The starting design is a 92-residue helical minibinder aimed at a DUF3168 domain-containing protein from Pseudoalteromonas, whose sequence here may be a single domain. The structures and binding effects described are all computed, and none has been measured.

Target: MKNYMEANELLDRAKTFFSQYAPTERGFYVPHKLTKGQAKKIVVQPVELLPTKKLKHLDFIAVLIVNSTRDSVPEITPDEELIQLSESISQGVLNSKTTVNSAVSGAAINFEMTESVKFVPPESHDRCAKAIFTLKLTYS

Starting binder: SLQEIRDRRRVRQLIEESLRKIAEAEAGPVTDDQVDELIRLYKELMAVAKKIPVLSTRTKQQIGEISEKVVALSAKLAAQDLEEARARGEIN

Predicted structure:
Amino acid sequence: MKNYMEANELLDRAKTFFSQYAPTERGFYVPHKLTKGQAKKIVVQPVELLPTKKLKHLDFIAVLIVNSTRDSVPEITPDEELIQLSESISQGVLNSKTTVNSAVSGAAINFEMTESVKFVPPESHDRCAKAIFTLKLTYS
Amino acid sequence: SLQEIRDRRRVRQLIEESLRKIAEAEAGPVTDDQVDELIRLYKELMAVAKKIPVLSTRTKQQIGEISEKVVALSAKLAAQDLEEARARGEIN
Repeated sequence: MKNYMEANELLDRAKTFFSQYAPTERGFYVPHKLTKGQAKKIVVQPVELLPTKKLKHLDFIAVLIVNSTRDSVPEITPDEELIQLSESISQGVLNSKTTVNSAVSGAAINFEMTESVKFVPPESHDRCAKAIFTLKLTYS
Repeated sequence: SLQEIRDRRRVRQLIEESLRKIAEAEAGPVTDDQVDELIRLYKELMAVAKKIPVLSTRTKQQIGEISEKVVALSAKLAAQDLEEARARGEIN
């Protein structure tokens, strides 16, 4: 069986990991991704697969999307929600190797953030505020 | 339970062996067999660690260290292989 099947399983496990923070799907982010009534979503998308001699590296991003155009006044602002969730997610990634039953633990040798979290404000062509997590799974 | 005591002892043994072999691999050029053994040890370590309900902070830190060093040594092996091939004129 081919290496891309293993990467697909690992990305599904990453989807399960991120699902604890918001509804999560696999795919590629496009503007206006939130459906009517959705407050937030995470899109897990592949970036690069690098097989080396002993290990394979799956680079991917998670895009946390928060709706900034709701009809009602939210209890917290989109930037507050992004920061709050980003702190939780960042801590969850750090803890993943040591949480015995995490979705990723034991399936990959390493699961880590490789860059700081990037915050992108809403714009006229994309009304969702976003946080972008840059991540790497290392496996054999 | 008796099984949990055995599993905790096995995790400690696997951590100690992994760290010793990492130190050996870091002392000079890394070999294929060394990286293969470290990956095997890590997989066994995680399989046993999953059976333990609560791991100490020290154990968690050591597992994280082993994970990072296995990845780094695998990368070192790949870099060594490329440099050796370049030195022999097999690649540019």

The binder rests on the target through its second and third helices and the loop between them. At one end, binder D32, D36 and D81 form salt bridges with a target loop carrying K53 and K54, while binder V35, I39, S74 and L77 lie against target K54 and L55. In the middle, binder Y42, K43, S67 and V71 meet target I109, N110, T138 and S140. At the other end, binder K50, L55 and K60 reach target T98 and V100. Every mutation is in the binder, and each variant is compared with the parent sequence, the best design up to that point.

The first variant is S67R+E68D, in helix 3. S67 hydrogen-bonds to the backbone of target I109, and E68 grazes target K97. Predicted binding stays put, so the parent is retained. R67 lies against target K97, I109 and N110 and hydrogen-bonds to N110 and the K97 backbone, while D68 remains marginal. The new bonds may be offset by placing a positive charge near K97 and by binder V71 losing touch with target T138.

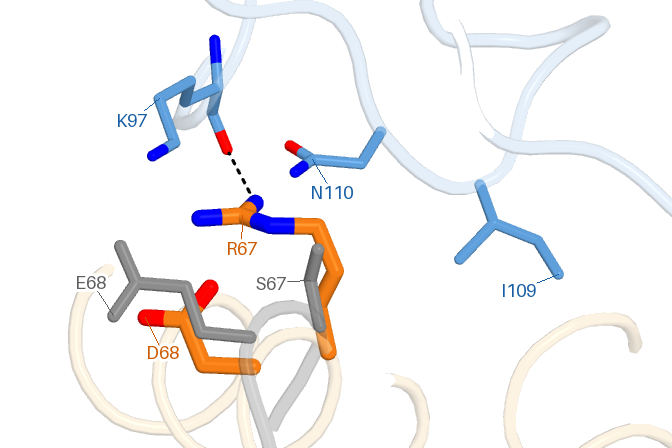
S67R+E68D near target K97, I109 and N110, with old side chains in gray, new ones in orange and target residues in blue. Each close-up shows one of several predicted models, with close polar atoms joined by dashes; the text counts only contacts that most of the models share.

G64A+A78D also changes helix 3, where G64 brushes target K97 and A78 has no lasting contact. The modelled interface is more stable, and this becomes the parent sequence. A64 rests against target K97, and D78 hydrogen-bonds to target T52. Alanine also suits a helix better than glycine does, but the contributions of the two mutations cannot be separated here.

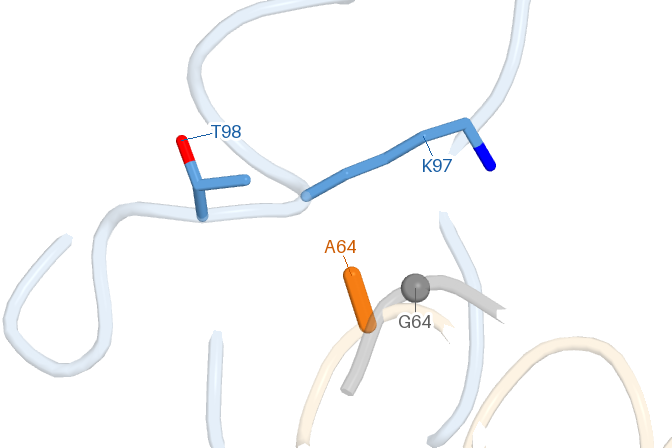
G64A with target K97 and T98.

L77P replaces a helix 3 leucine that leans on target K54. Against the parent, predicted binding is judged far worse. P77 makes no stable contact, and both the binder D32 salt bridge to target K54 and the D78 bond to target T52 disappear. Proline lacks a backbone NH and probably distorts the helix beside this loop.

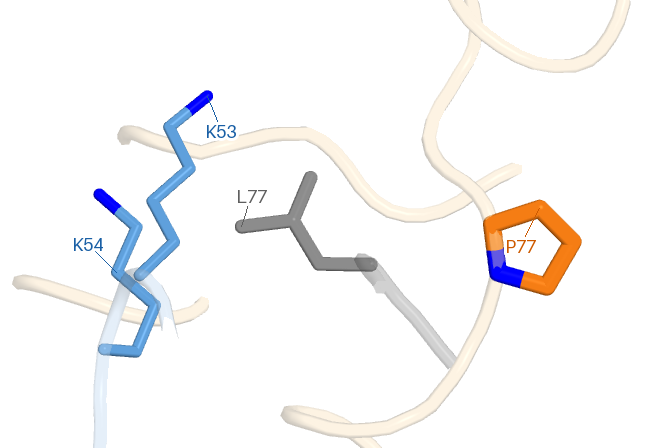
L77P with target K53 and K54.

In K50E+L55V+L77F, the outgoing K50 hydrogen-bonds to the backbone of target S105, binder L55 contacts target V100, and L77 contacts target K54. The computed verdict is that the set destabilizes binding. E50 and V55 only skim the target, and although F77 still meets K54, binder D36 no longer nestles against that lysine. Both ends of the interface seem to loosen, with no single mutation clearly responsible.

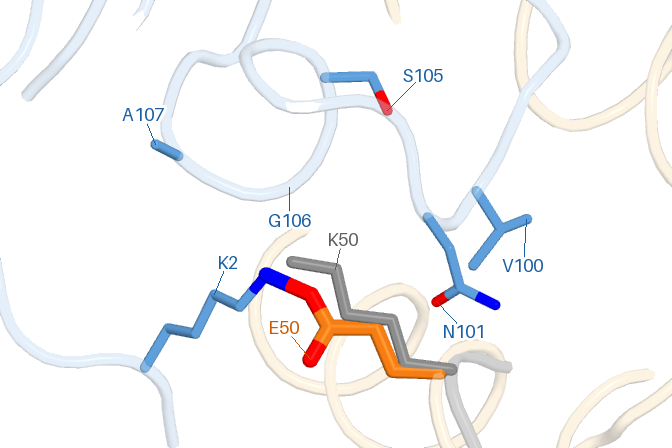
K50E with target K2, V100, N101, S105, G106 and A107.

S74Y enlarges a helix 3 serine that sits against target L55. Predicted binding worsens sharply. Y74 touches target K54 and L55 and hydrogen-bonds to target T52 and the K54 backbone, but binder D78 loses T52 and binder D81 loses its salt bridge to target K53. The ring likely gains its contacts by displacing more useful ones.

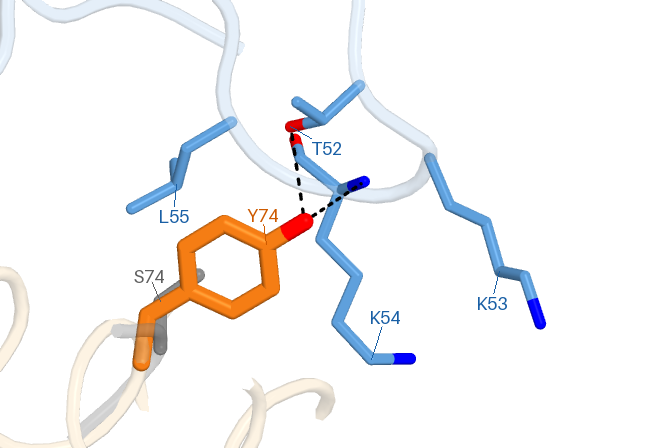
S74Y with target T52, K53, K54 and L55.

V35F alters a helix 2 valine in contact with target K54. Binding is predicted to stay where it was, and the parent stands. F35 covers target K54 and L55, while binder D36 and I39 give up their packing against those residues. This looks like an even exchange of nonpolar contact.

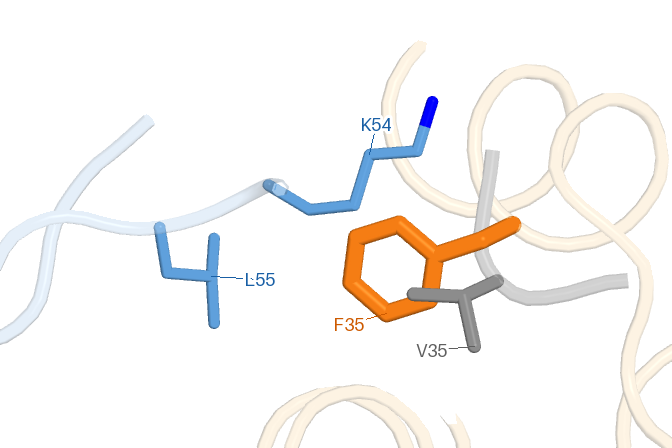
V35F with target K54 and L55.

L77Y returns to the leucine beside target K54. The interface is less stable in the model. Y77 keeps that contact and binder D81 settles against target K53, but binder D32 loses its salt bridge to K53 and D36 its packing on target K54. As with the earlier phenylalanine, a ring here may crowd the aspartates around the lysines.

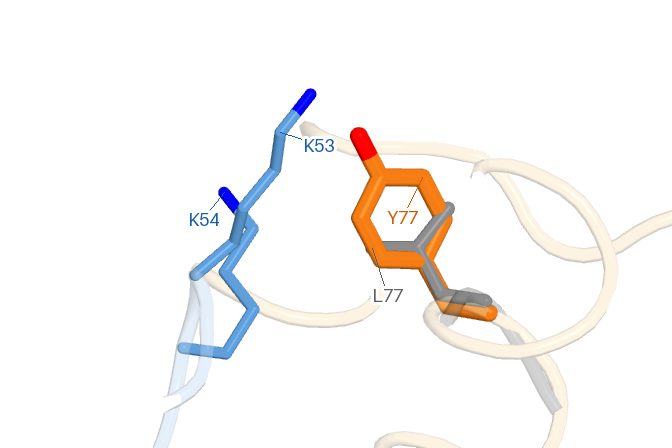
L77Y with target K53 and K54.

Q13E+Y42F+E68D spans all three helices. Q13 has no regular contact, Y42 lies on target I109, and E68, in this parent, forms a salt bridge with target K97. Predicted binding is judged better, and all three mutations are carried forward. E13 stays out of the interface and F42 keeps I109. D68 retains the salt bridge and hydrogen-bonds to target N110, despite approaching the like charge of target E112. Binder S67 and V71 also engage N110 and binder I63 reaches target T98, while some packing on target V100 and I109 is lost. Tighter organization around N110 is a plausible explanation, though no one mutation can be credited.

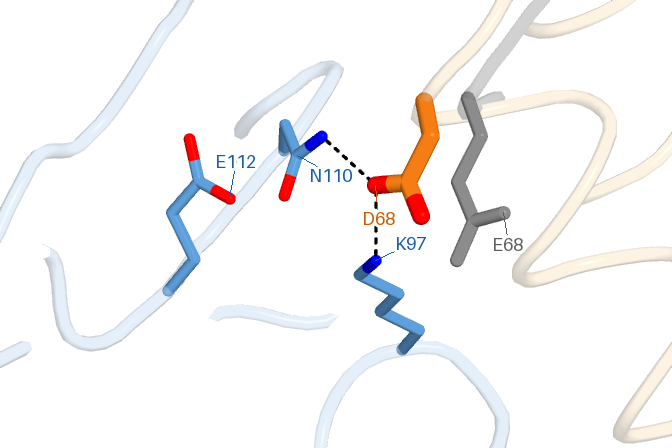
E68D with target K97, N110 and E112.

A64G+E90D changes an alanine that now only brushes target K97 and a loop glutamate with no persistent contact. The prediction is neutral for binding, so A64 and E90 stay. G64 lightly touches target K97 and T98, and D90 remains uninvolved. The methyl group at 64 appears to contribute little in this parent.

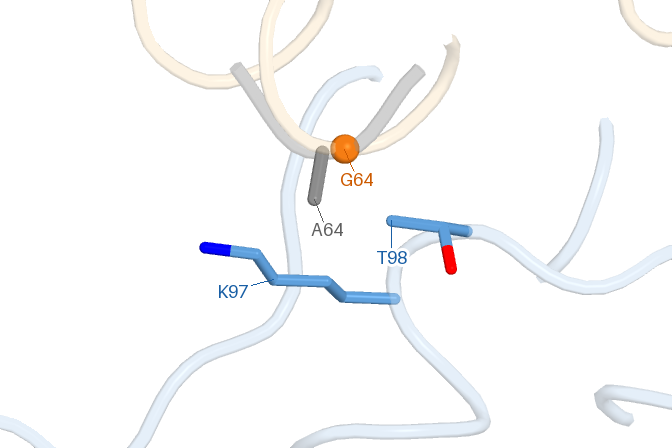
A64G with target K97 and T98.

In M46K+K50V+S74N, M46 skims target K97, T98, S105 and G106, K50 skims target V100 and S105, and S74 rests on target L55. Modelled binding holds, and the parent is unchanged. K46 hydrogen-bonds to the backbone of target A108, V50 stays peripheral, and binder I39 picks up target K54. N74 keeps the contact with target L55, suggesting that a modest polar side chain fits where tyrosine does not.

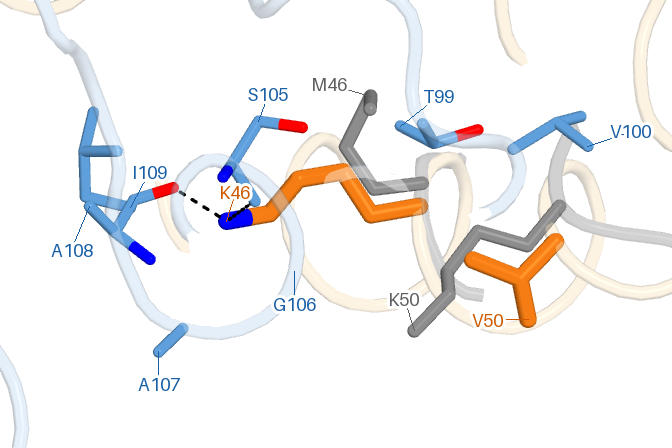
M46K+K50V with target T99, V100 and S105 through I109.

F42D changes the helix 2 ring that covers target I109. Expected binding goes down. D42 scarcely reaches I109, binder S67 and V71 let go of target N110, and binder D78 loses target T52. New contacts from binder I39 to target I109 and binder K50 to target V100 do not compensate. A short, charged side chain is probably a poor partner for this hydrophobic spot.

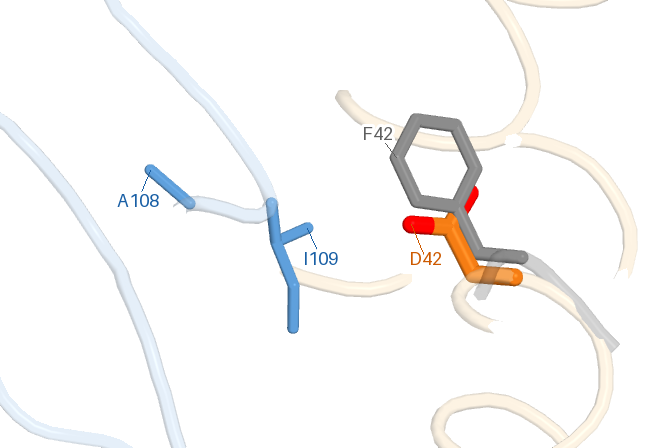
F42D with target A108 and I109.

M46G removes the helix 2 methionine that makes glancing contact with target K97, T98, S105 and G106. The interface is predicted to be more stable, and this is the new parent. G46 itself hardly touches target V100, but binder F42 and I63 now close onto V100, and binder L55 meets target T99. Glycine usually costs helix stability, yet here the vacated space seems to let the target loop settle against neighboring hydrophobic side chains.

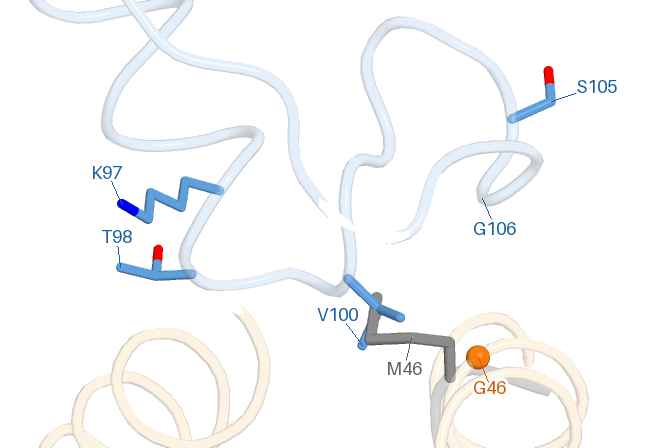
M46G with target K97, T98, V100, S105 and G106.

L55I+I63H changes two residues at that site: binder L55, against target T99, and I63, against target T98 and V100. Compared with the parent, computed binding is worse. I55 only grazes V100. H63 keeps V100 and hydrogen-bonds to the backbone of target K97, but loses T98, and binder F42 comes away from V100. Either mutation could be disturbing the hydrophobic fit.

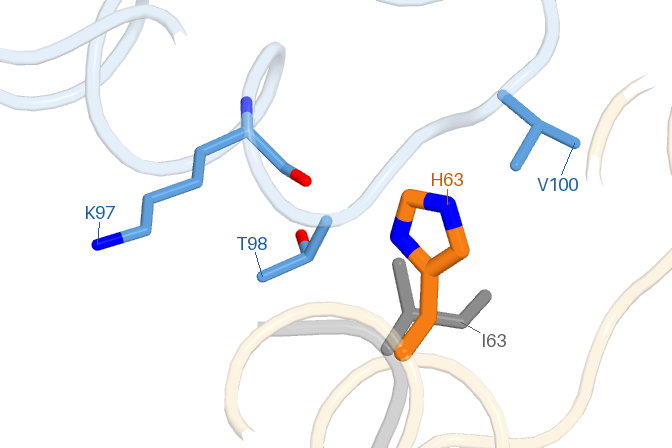
I63H with target K97, T98 and V100.

In V35A+D36F+D68E, V35 and D36 both lie against target K54, with D36 forming a salt bridge, while D68 binds target K97 and N110. The predicted effect is strongly destabilizing. A35 still touches K54, but F36 nearly loses it, and neither position 36 nor binder D32 now pairs with its charge. E68 keeps the K97 bridge without the N110 bond. Binder F42 also loses target V100, and binder L55 loses target T99. Stripping K54 of its acidic partners is a likely cause, though the mutations are not tested separately.

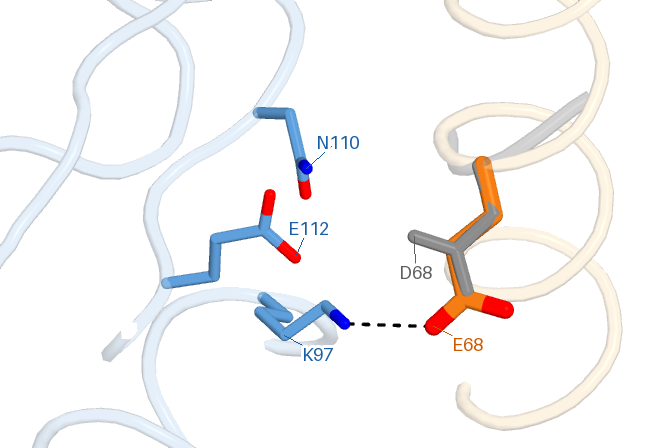
D68E with target K97, N110 and E112.

A64E replaces the alanine that, in the current parent, rests on target K97. Predicted binding worsens greatly. E64 touches K97 without forming a salt bridge, while binder F42 and I63 lose target V100 and binder L55 loses target T99. The longer side chain may prop the surfaces apart, so an opposite charge nearby is no guarantee of a gain.

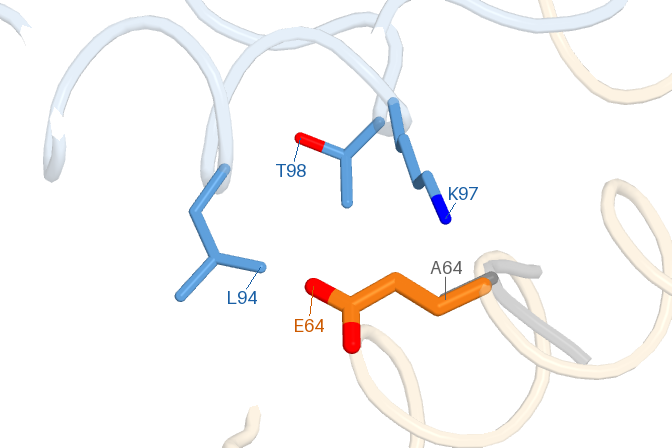
A64E with target L94, K97 and T98.

V71N changes a helix 3 valine seated on target N110 and T138. Modelled binding drops steeply. N71 makes only faint contact with target L55, H57, I109, N110 and T138. Valine's branched, nonpolar shape apparently fits this strand surface, whereas an amide would shed water without finding a hydrogen bond in return.

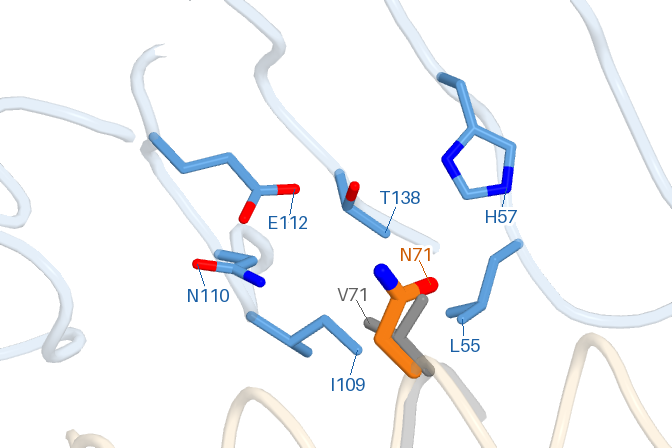
V71N with target L55, H57, I109, N110, E112 and T138.

A64L again substitutes the alanine next to target K97. The computed interface is less stable. L64 contacts both target K97 and T98, so the contacts alone do not explain the decline. Taken with the glycine and glutamate variants, it suggests that position 64 has room only for a small residue.

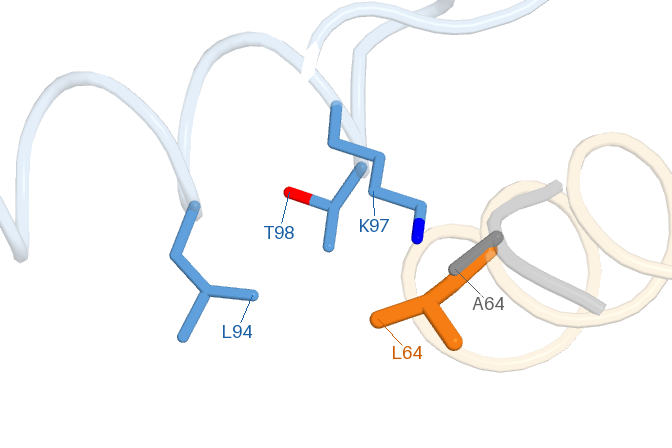
A64L with target L94, K97 and T98.

D36E+K43R+A49I changes helix 2, where D36 forms a salt bridge with target K54, K43 hydrogen-bonds to target S140, and A49 brushes target V100. Predicted binding is judged far worse than the parent's. E36 and R43 preserve those interactions and I49 presses on V100, but binder L55 loses target T99 and binder A64 loses target K97. Added bulk may shift the binder, although these contact changes hardly account for so large a loss.

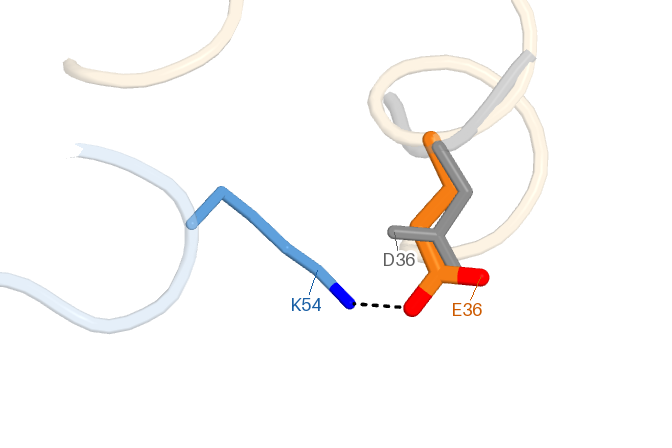
D36E with target K54.

In K60L+S67K, K60 lies along target T98, and S67 hydrogen-bonds to target N110 and the I109 backbone. The model finds the pair strongly destabilizing for binding. L60 almost loses T98. K67 keeps the N110 bond but gives up the backbone bond and brings positive charge near target K97. Binder F42, L55 and I63 lose target V100, T99 and T98, respectively. Arginine at 67 is tolerated in an earlier variant, so charge repulsion alone is a doubtful explanation, and K60L may share responsibility.

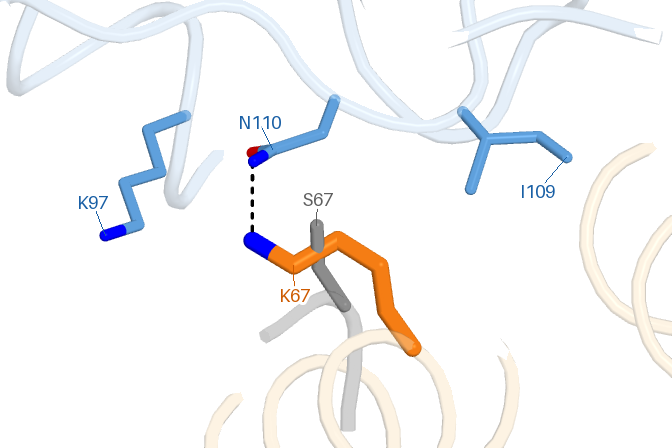
S67K with target K97, I109 and N110.

The best design overall is the parent established by M46G, carrying Q13E+Y42F+M46G+G64A+E68D+A78D. Its predicted binding is far better than that of the start, and its interface is modelled with confidence.

Final binder: SLQEIRDRRRVRELIEESLRKIAEAEAGPVTDDQVDELIRLFKELGAVAKKIPVLSTRTKQQIAEISDKVVALSAKLDAQDLEEARARGEIN

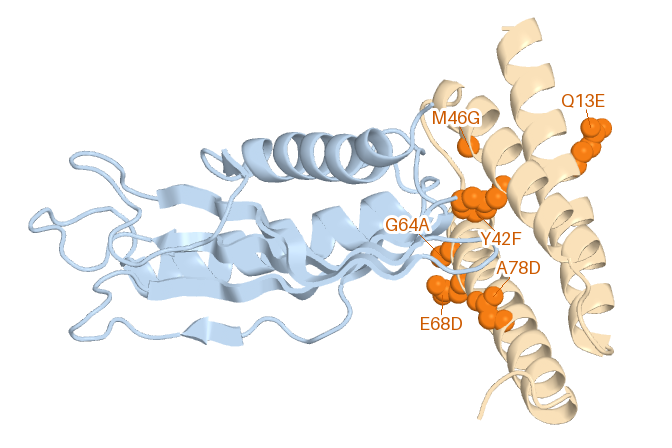
The whole final complex, with the target in pale blue, the binder in pale orange and side chains that differ from the start as orange spheres.

At the target's T52 to L55 loop, the predictions favor acidic binder residues: D32, D36 and D81 for the lysines, and D78 for T52. Nonpolar binder V35, I39 and L77 support them, with a compact polar residue at 74. Position 35 accepts a ring, but tyrosine at 74 or 77 and proline at 77 are best avoided.

On the target's strands, the predictions favor a hydrophobic ring at binder 42 against I109, which binder V70 also touches, and valine at 71 against N110 and T138. Binder K43, S67 and D68 supply hydrogen bonds around them, and D68 also pairs with target K97. Aspartate at 42 and asparagine at 71 both weaken predicted binding.

Around target K97 to V100, the predictions favor leaving room: glycine at binder 46 and alanine or possibly glycine at 64, with binder F42, L55, K60 and I63 providing the packing. Larger side chains at 64 are disfavored, and across the interface an added contact is unlikely to help when it dislodges those already in place.